The target is a DUF2249 domain-containing protein from Sulfurovum sp. The binder is a nanobody, a single antibody domain that reaches its target mostly through three loops, CDR1 to CDR3. Residues are numbered sequentially along each chain.

Target sequence: MIKIPLDARELEHPIPLQLAIGYLQKMSQEEYLYMLHRKRPVPLIELAKEKGFICLVEKDKQEVWHILISKNQEINLEELMDV
Starting binder sequence: QVQLVESGGGLVQPGGSLRLSCAASRSISSLFYVGWYRQAPGKERESVASHFRSGKTYYADSVKGRFTISRDNAKNTVYLQMNSLKPEDTAVYYCTTFSVADLLESWGQGTQVTVSS

Folding the sequences together gives this model.
Amino acid sequence: MIKIPLDARELEHPIPLQLAIGYLQKMSQEEYLYMLHRKRPVPLIELAKEKGFICLVEKDKQEVWHILISKNQEINLEELMDV
Amino acid sequence: QVQLVESGGGLVQPGGSLRLSCAASRSISSLFYVGWYRQAPGKERESVASHFRSGKTYYADSVKGRFTISRDNAKNTVYLQMNSLKPEDTAVYYCTTFSVADLLESWGQGTQVTVSS
Repeated sequence: MIKIPLDARELEHPIPLQLAIGYLQKMSQEEYLYMLHRKRPVPLIELAKEKGFICLVEKDKQEVWHILISKNQEINLEELMDV
Repeated sequence: QVQLVESGGGLVQPGGSLRLSCAASRSISSLFYVGWYRQAPGKERESVASHFRSGKTYYADSVKGRFTISRDNAKNTVYLQMNSLKPEDTAVYYCTTFSVADLLESWGQGTQVTVSS
């Protein structure tokens, strides 16, 4: 699986959502989005559900949100999480 | 691009109620979400409520149980019913919409809500 990193911790709404949507539209079955965010990205999570992507969301000890999204239903996102 | 005009703000006593309205220039039924943000002086803009086209709604913890977002697709109008208002709810309230097709968020000019004795 090929990581697409997106560090959105210093970006203001709606830029993280706009960038993430752009990646999701272009990603292959062999890729996954790994996003860092300072807030839980509710609109992105809802869009992932609507489009049938798999999604894993965790907050780390530094209060940073980690968001993994893939269109590949056969992978385990927990194994790719770096929390 | 969607034009948004808010109304219904004003001055209200603590414990009072207000209903905000947001008139959209065209159909809102296909927009990914409609919602309300607020910004108090000296604070960051924060999401208050969102209504997704799936029908799901989300609320900030500080307003859960007191505020209700709804939409009337026939009137292209979004509502925020605000009950049990507190001084902490004093802010400018903005209506927002997001279009996935355009990757664009639209904002109204805002309406002032002041909760004070």

The site on the target is a helical surface edged by loops. Target residues L17, I21, V42, P43 and L47 offer nonpolar surface, and H13, Q18, E46, K49 and E50 surround it with polar and charged groups. In the starting model, binder residues F32 and Y33 (CDR1) and F52 (CDR2) meet P43, with F32 and F52 also reaching E46. In CDR3, F98 covers L17, Q18 and I21, L103 sits on I21, and E105 contacts H13 and P14.

Both the structures and the binding outcomes here are computer predictions, and none of them has been measured. Each trial is compared with the current lead, which at first is the starting design.

### Trial 1: F52R

Consider F52R, which is predicted to worsen binding by a wide margin. The current lead stayed as it was. F52, in CDR2, rested against V42, P43 and E46 of the target. The model could not place R52 reliably, so its new contacts are unknown. A likely reason is that arginine gives up a nonpolar aromatic surface that suited V42 and P43, and any attraction to E46 did not make up for it.

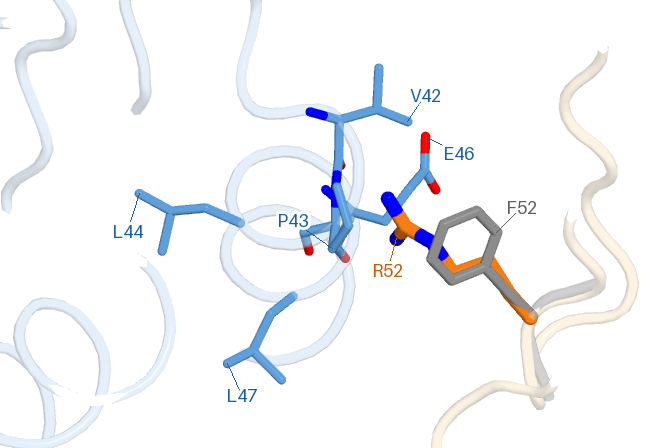
F52R, with the variant laid onto the earlier design's pose, near target residues V42, P43, L44, E46 and L47; old side chain gray, new one orange, target blue. Dashes in these pictures mark polar contacts in a single prediction; some don't hold up in repeat predictions, and the text doesn't count them.

### Trial 2: A101E

The predicted binding outlook for A101E is likely positive, and the mutation was carried forward into a new current lead. Position 101 is in CDR3, yet neither the alanine nor the glutamate held a steady contact with the target. The one recorded change was next door, where binder residue V100 now touched I21. That may have helped, but the contacts don't really explain the gain.

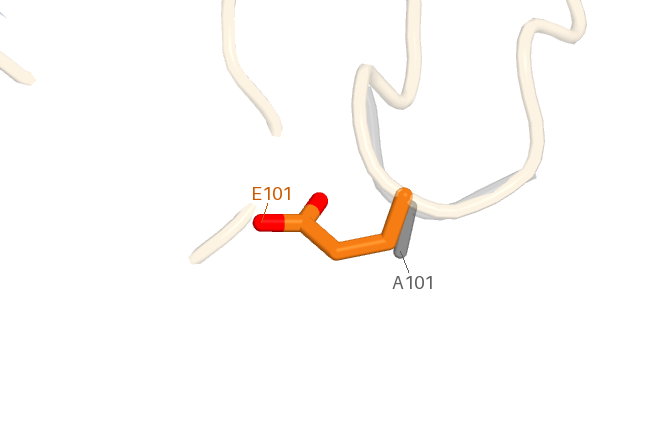
A101E, with no target residue close enough to be drawn.

### Trial 3: F98V/E105V

Here's what F98V/E105V does to this binder: it lowers predicted affinity sharply, so the current lead was kept. In CDR3, F98 had covered L17, Q18 and I21, while V98 reached only I21. E105 had hydrogen-bonded to H13, and V105 lost that bond, settling on P14, L17 and Q18 instead. Smaller nonpolar coverage and a lost polar contact could both have contributed, but the pair can't be separated here.

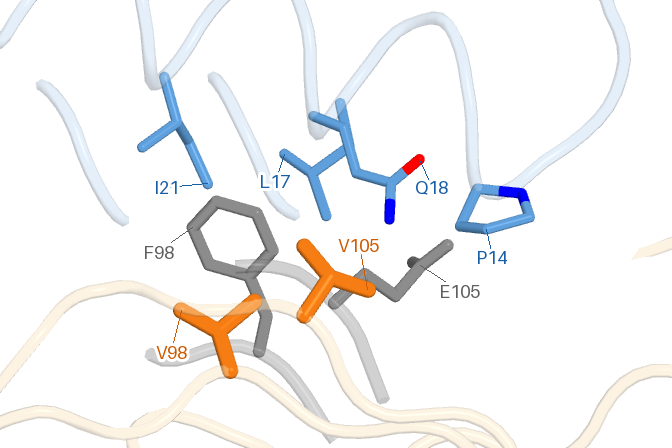
F98V and E105V, with the old binder laid onto the new pose, near target residues P14, L17, Q18 and I21.

### Trial 4: F32Y

What F32Y does to predicted binding is weaken it, and by a lot. The mutation was dropped. In the current lead, F32 of CDR1 lay against P43, E46, L47 and E50. Y32 gained hydrogen bonds to the backbone of P43 and L47 but no longer touched E46 or E50. The new bonds evidently weren't enough in the model, perhaps because the added polar group disturbed a snug, largely nonpolar fit.

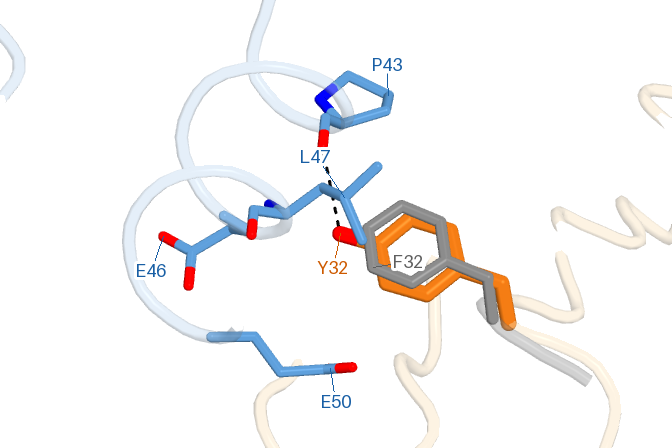
F32Y near target residues P43, E46, L47 and E50.

### Trial 5: Y33A/L103Y

What is modeled in this case is Y33A/L103Y, and it appears to impair binding to the target severely. The current lead stood. Y33, in CDR1, had hydrogen-bonded to H13 and rested on P43; A33 made no steady contact. In CDR3, Y103 kept its place on I21 and gained a hydrogen bond to Q25, but the backbone hydrogen bond from position 103 to Q18 was gone. Alanine's small side chain probably left a gap, though the share owed to each mutation is unknown.

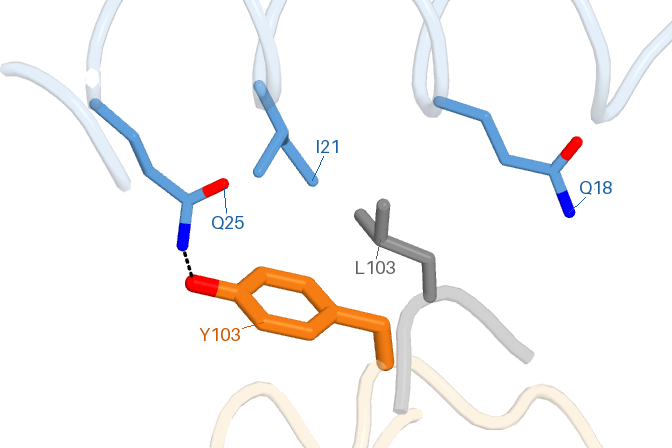
L103Y, from the Y33A/L103Y pair, near target residues Q18, I21 and Q25.

### Trial 6: Y58K

Consider Y58K, which is predicted to worsen binding, though less drastically than the trials with large losses. It was not kept. Y58, in CDR2, had touched V42 and E46 and hydrogen-bonded to E46. K58 touched only V42, while neighboring K56 picked up a salt bridge with E46 and came close to the like-charged K49. One possible reason is that lysine sets a full positive charge beside nonpolar V42.

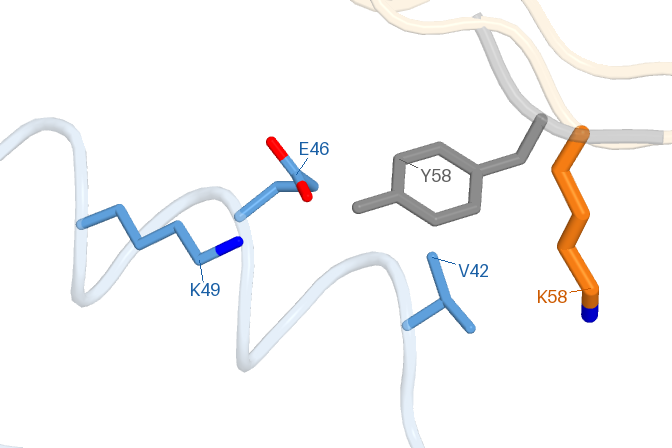
Y58K near target residues V42, E46 and K49.

### Trial 7: F32M

The predicted binding outlook for F32M is clearly negative, with a large drop, and the current lead held. M32 still touched P43 and L47 and added L17, but it lost E46 and E50, just as Y32 had. Methionine is nonpolar too, so greasiness alone doesn't seem to be enough. The likelier need is for phenylalanine's flat, nonpolar ring.

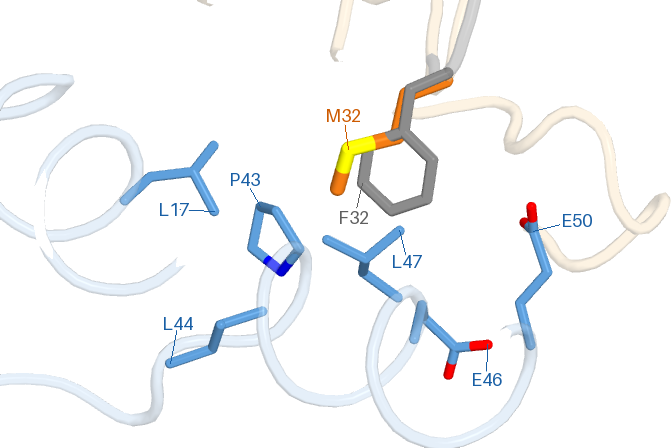
F32M near target residues L17, P43, L44, E46, L47 and E50.

### Trial 8: Y58H/E105Q

Here's what Y58H/E105Q does to this binder: it raises predicted affinity. Both mutations were carried forward, joining A101E in the new current lead. H58 kept V42 but gave up E46. Q105 held everything E105 had, the hydrogen bond to H13 and the contacts with H13 and P14, without the negative charge. Shedding that charge at no cost in contacts may have helped, but this trial can't say which mutation did the work.

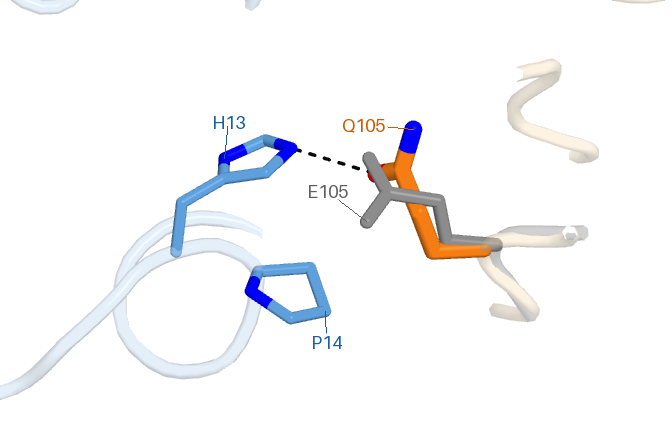
E105Q, from the Y58H/E105Q pair, near target residues H13 and P14.

### Trial 9: T57I/H58Y

What T57I/H58Y does to predicted binding is weaken it greatly, so the current lead was unchanged. T57 had no steady contact with the target, and H58 rested on V42. Neither I57 nor Y58 could be placed with confidence, so the contacts don't explain the loss, and the pair alone doesn't show which change mattered.

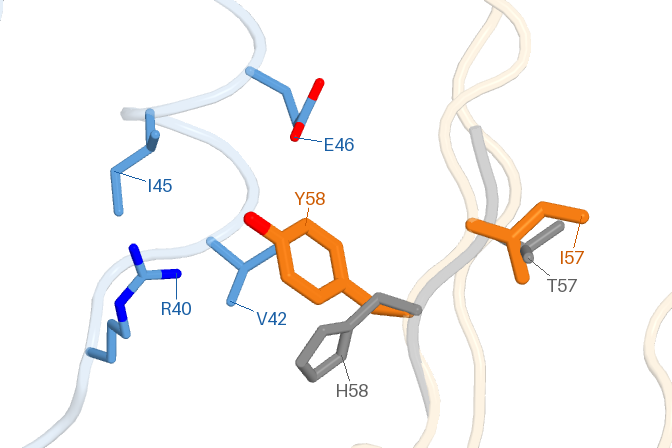
T57I and H58Y, with the variant laid onto the earlier design's pose, near target residues R40, V42, I45 and E46.

### Trial 10: K56T/S99E

What is modeled in this case is K56T/S99E, and it appears to leave binding to the target about the same. The pair was not adopted. K56, in CDR2, touched E46 and sat close to the like-charged K49; T56 kept the E46 contact and removed that charge clash. In CDR3, position 99 had no steady contact before or after. With the E46 contact preserved, a small effect is unsurprising, though two opposing effects could also have canceled out.

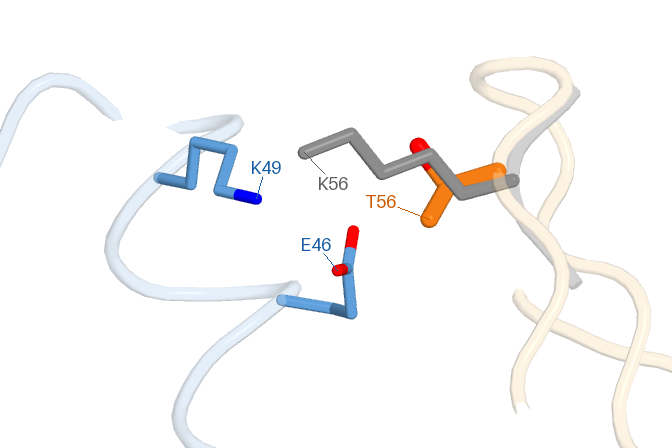
K56T, from the K56T/S99E pair, near target residues E46 and K49.

### Trial 11: F98P/L103G

Consider F98P/L103G, which is predicted to worsen binding by a wide margin. The current lead remained. F98 had covered L17, Q18 and I21, and L103 had rested on I21 while its backbone hydrogen-bonded to Q18. The model could not place either replacement reliably. Both mutations remove large nonpolar side chains from CDR3, which probably hurt, but their effects can't be separated.

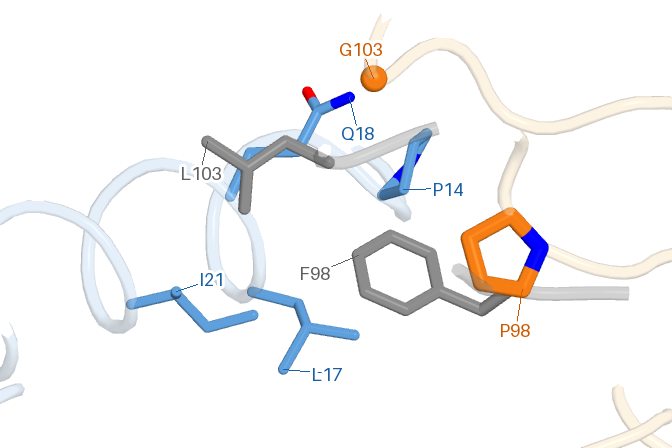
F98P and L103G, with the variant laid onto the earlier design's pose, near target residues P14, L17, Q18 and I21.

### Trial 12: L31A/H58Y

The predicted binding outlook for L31A/H58Y is likely neutral, and the pair was not adopted. Position 31, in CDR1, made no steady contact as leucine or alanine. Y58 rested on V42, as H58 had, and binder residue Y37 regained a hydrogen bond to H13. The similar contacts fit the similar result.

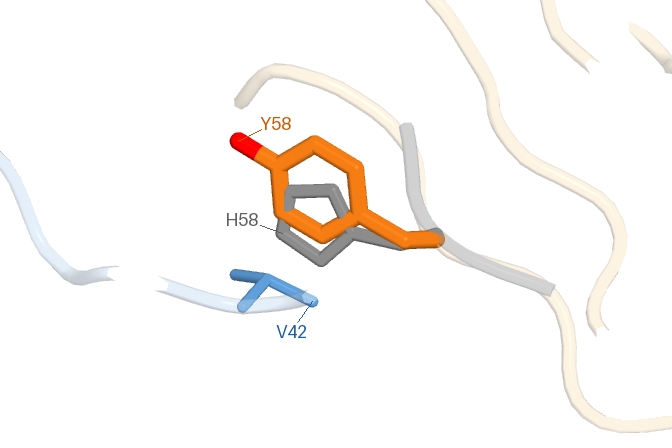
H58Y, from the L31A/H58Y pair, near target residue V42.

### Trial 13: H58Y

Here's what H58Y does to this binder on its own: it lowers predicted affinity sharply. H58 therefore stayed in the current lead. Y58 could not be placed with confidence this time. The result suggests histidine matters at 58 alongside Q105, yet the same tyrosine was tolerated together with L31A, and the contacts don't explain why.

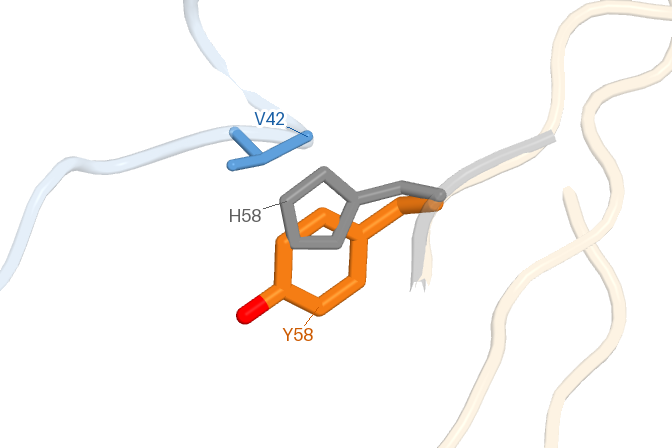
H58Y, with the variant laid onto the earlier design's pose, near target residue V42.

### Trial 14: Q105L

What Q105L does to predicted binding is weaken it, again by a lot. The current lead kept its glutamine. L105 still touched H13 and P14, but leucine's nonpolar side chain could not keep the hydrogen bond to H13. Losing that bond is the likeliest reason for the drop.

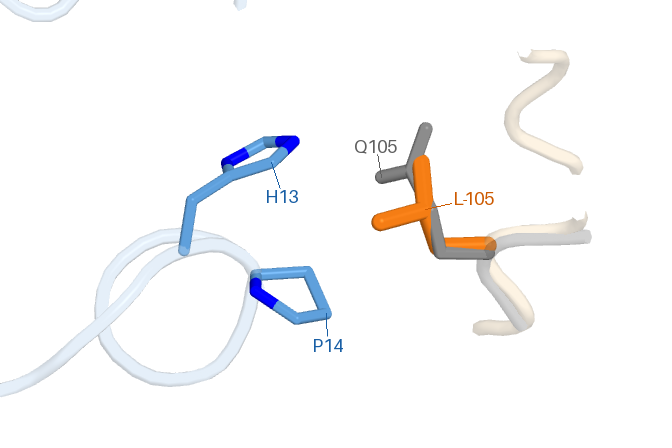
Q105L near target residues H13 and P14.

### Trial 15: S54H

What is modeled in this case is S54H, and it appears to impair binding to the target severely. It was not kept. S54, in CDR2, only grazed E46 of the target, and H54 had no reliable placement. Histidine is much bulkier than serine, so crowding is a plausible cause, but the model doesn't show it directly.

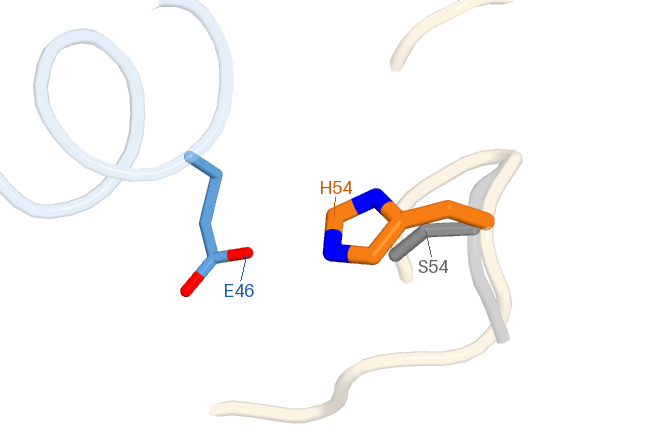
S54H, with the variant laid onto the earlier design's pose, near target residue E46.

### Trial 16: S54Q/L103R

Consider S54Q/L103R, which is predicted to worsen binding by a wide margin. The current lead stood. Q54 gained contact with E50. R103 kept the backbone hydrogen bond to Q18 and added one to Q25, but lost the contact with I21. Replacing a nonpolar side chain with a charged one there probably cost something, though S54Q may share the blame.

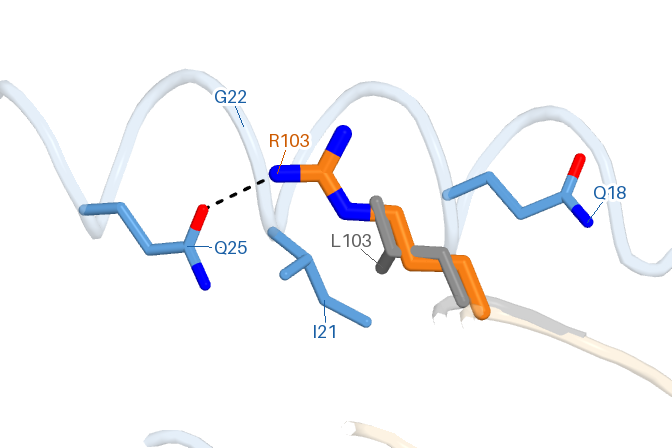
L103R, from the S54Q/L103R pair, near target residues Q18, I21, G22 and Q25.

### Trial 17: F52H

The predicted binding outlook for F52H is strongly negative, and F52 was retained. As with R52, the model gave H52 no dependable position. Histidine has a ring, but a smaller and more polar one than phenylalanine's, which probably suits V42 and P43 less well.

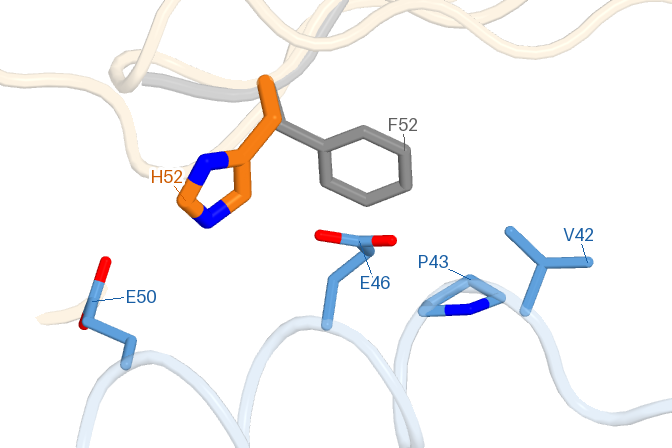
F52H, with the variant laid onto the earlier design's pose, near target residues V42, P43, E46 and E50.

### The final design

The overall best is the lead from trial 8, carrying A101E, Y58H and E105Q. It is predicted to bind better than the starting design.

Final binder sequence: QVQLVESGGGLVQPGGSLRLSCAASRSISSLFYVGWYRQAPGKERESVASHFRSGKTHYADSVKGRFTISRDNAKNTVYLQMNSLKPEDTAVYYCTTFSVEDLLQSWGQGTQVTVSS

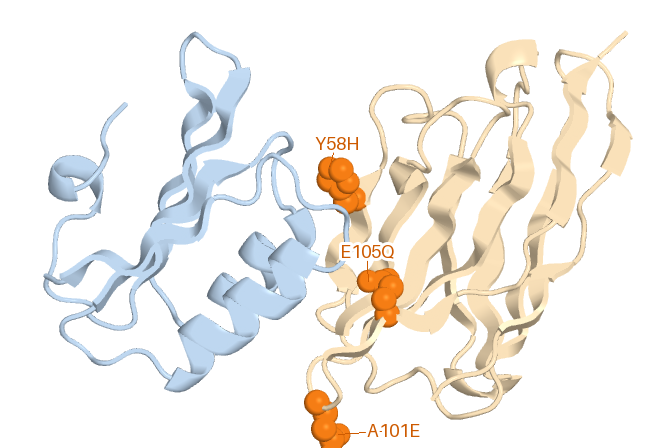
The whole final complex, with the target pale blue, the binder pale orange, and the side chains that differ from the start shown as orange spheres.

### What this target wants from a binder

The predictions most clearly favor phenylalanine at binder positions 32 and 52, against the patch around P43. Tyrosine and methionine at 32, and arginine and histidine at 52, each brought a large predicted loss on their own.

In CDR3, the predictions favor keeping the large nonpolar side chains F98 and L103 over L17 and I21. That lesson is softer, because every change at those positions came with another. Position 105 seems to want a polar side chain that can hydrogen-bond to H13: leucine alone lost that bond and fared badly. Glutamine is in the best design, but its advantage over glutamate was never isolated.

Position 58 depends on its surroundings. Histidine is favored in the final design, lysine did worse than the original tyrosine, and tyrosine was tolerated later only alongside L31A. Position 54 appears to favor a small residue, with histidine the clearest warning. Position 56 looks more forgiving, judging by one paired trial. A101E is a reminder that a mutation can help in the predictions without touching the target.

Overall, the predictions favor protecting the aromatic contacts first, keeping the polar link to H13, and avoiding bulk at 54 or polar replacements for the phenylalanines.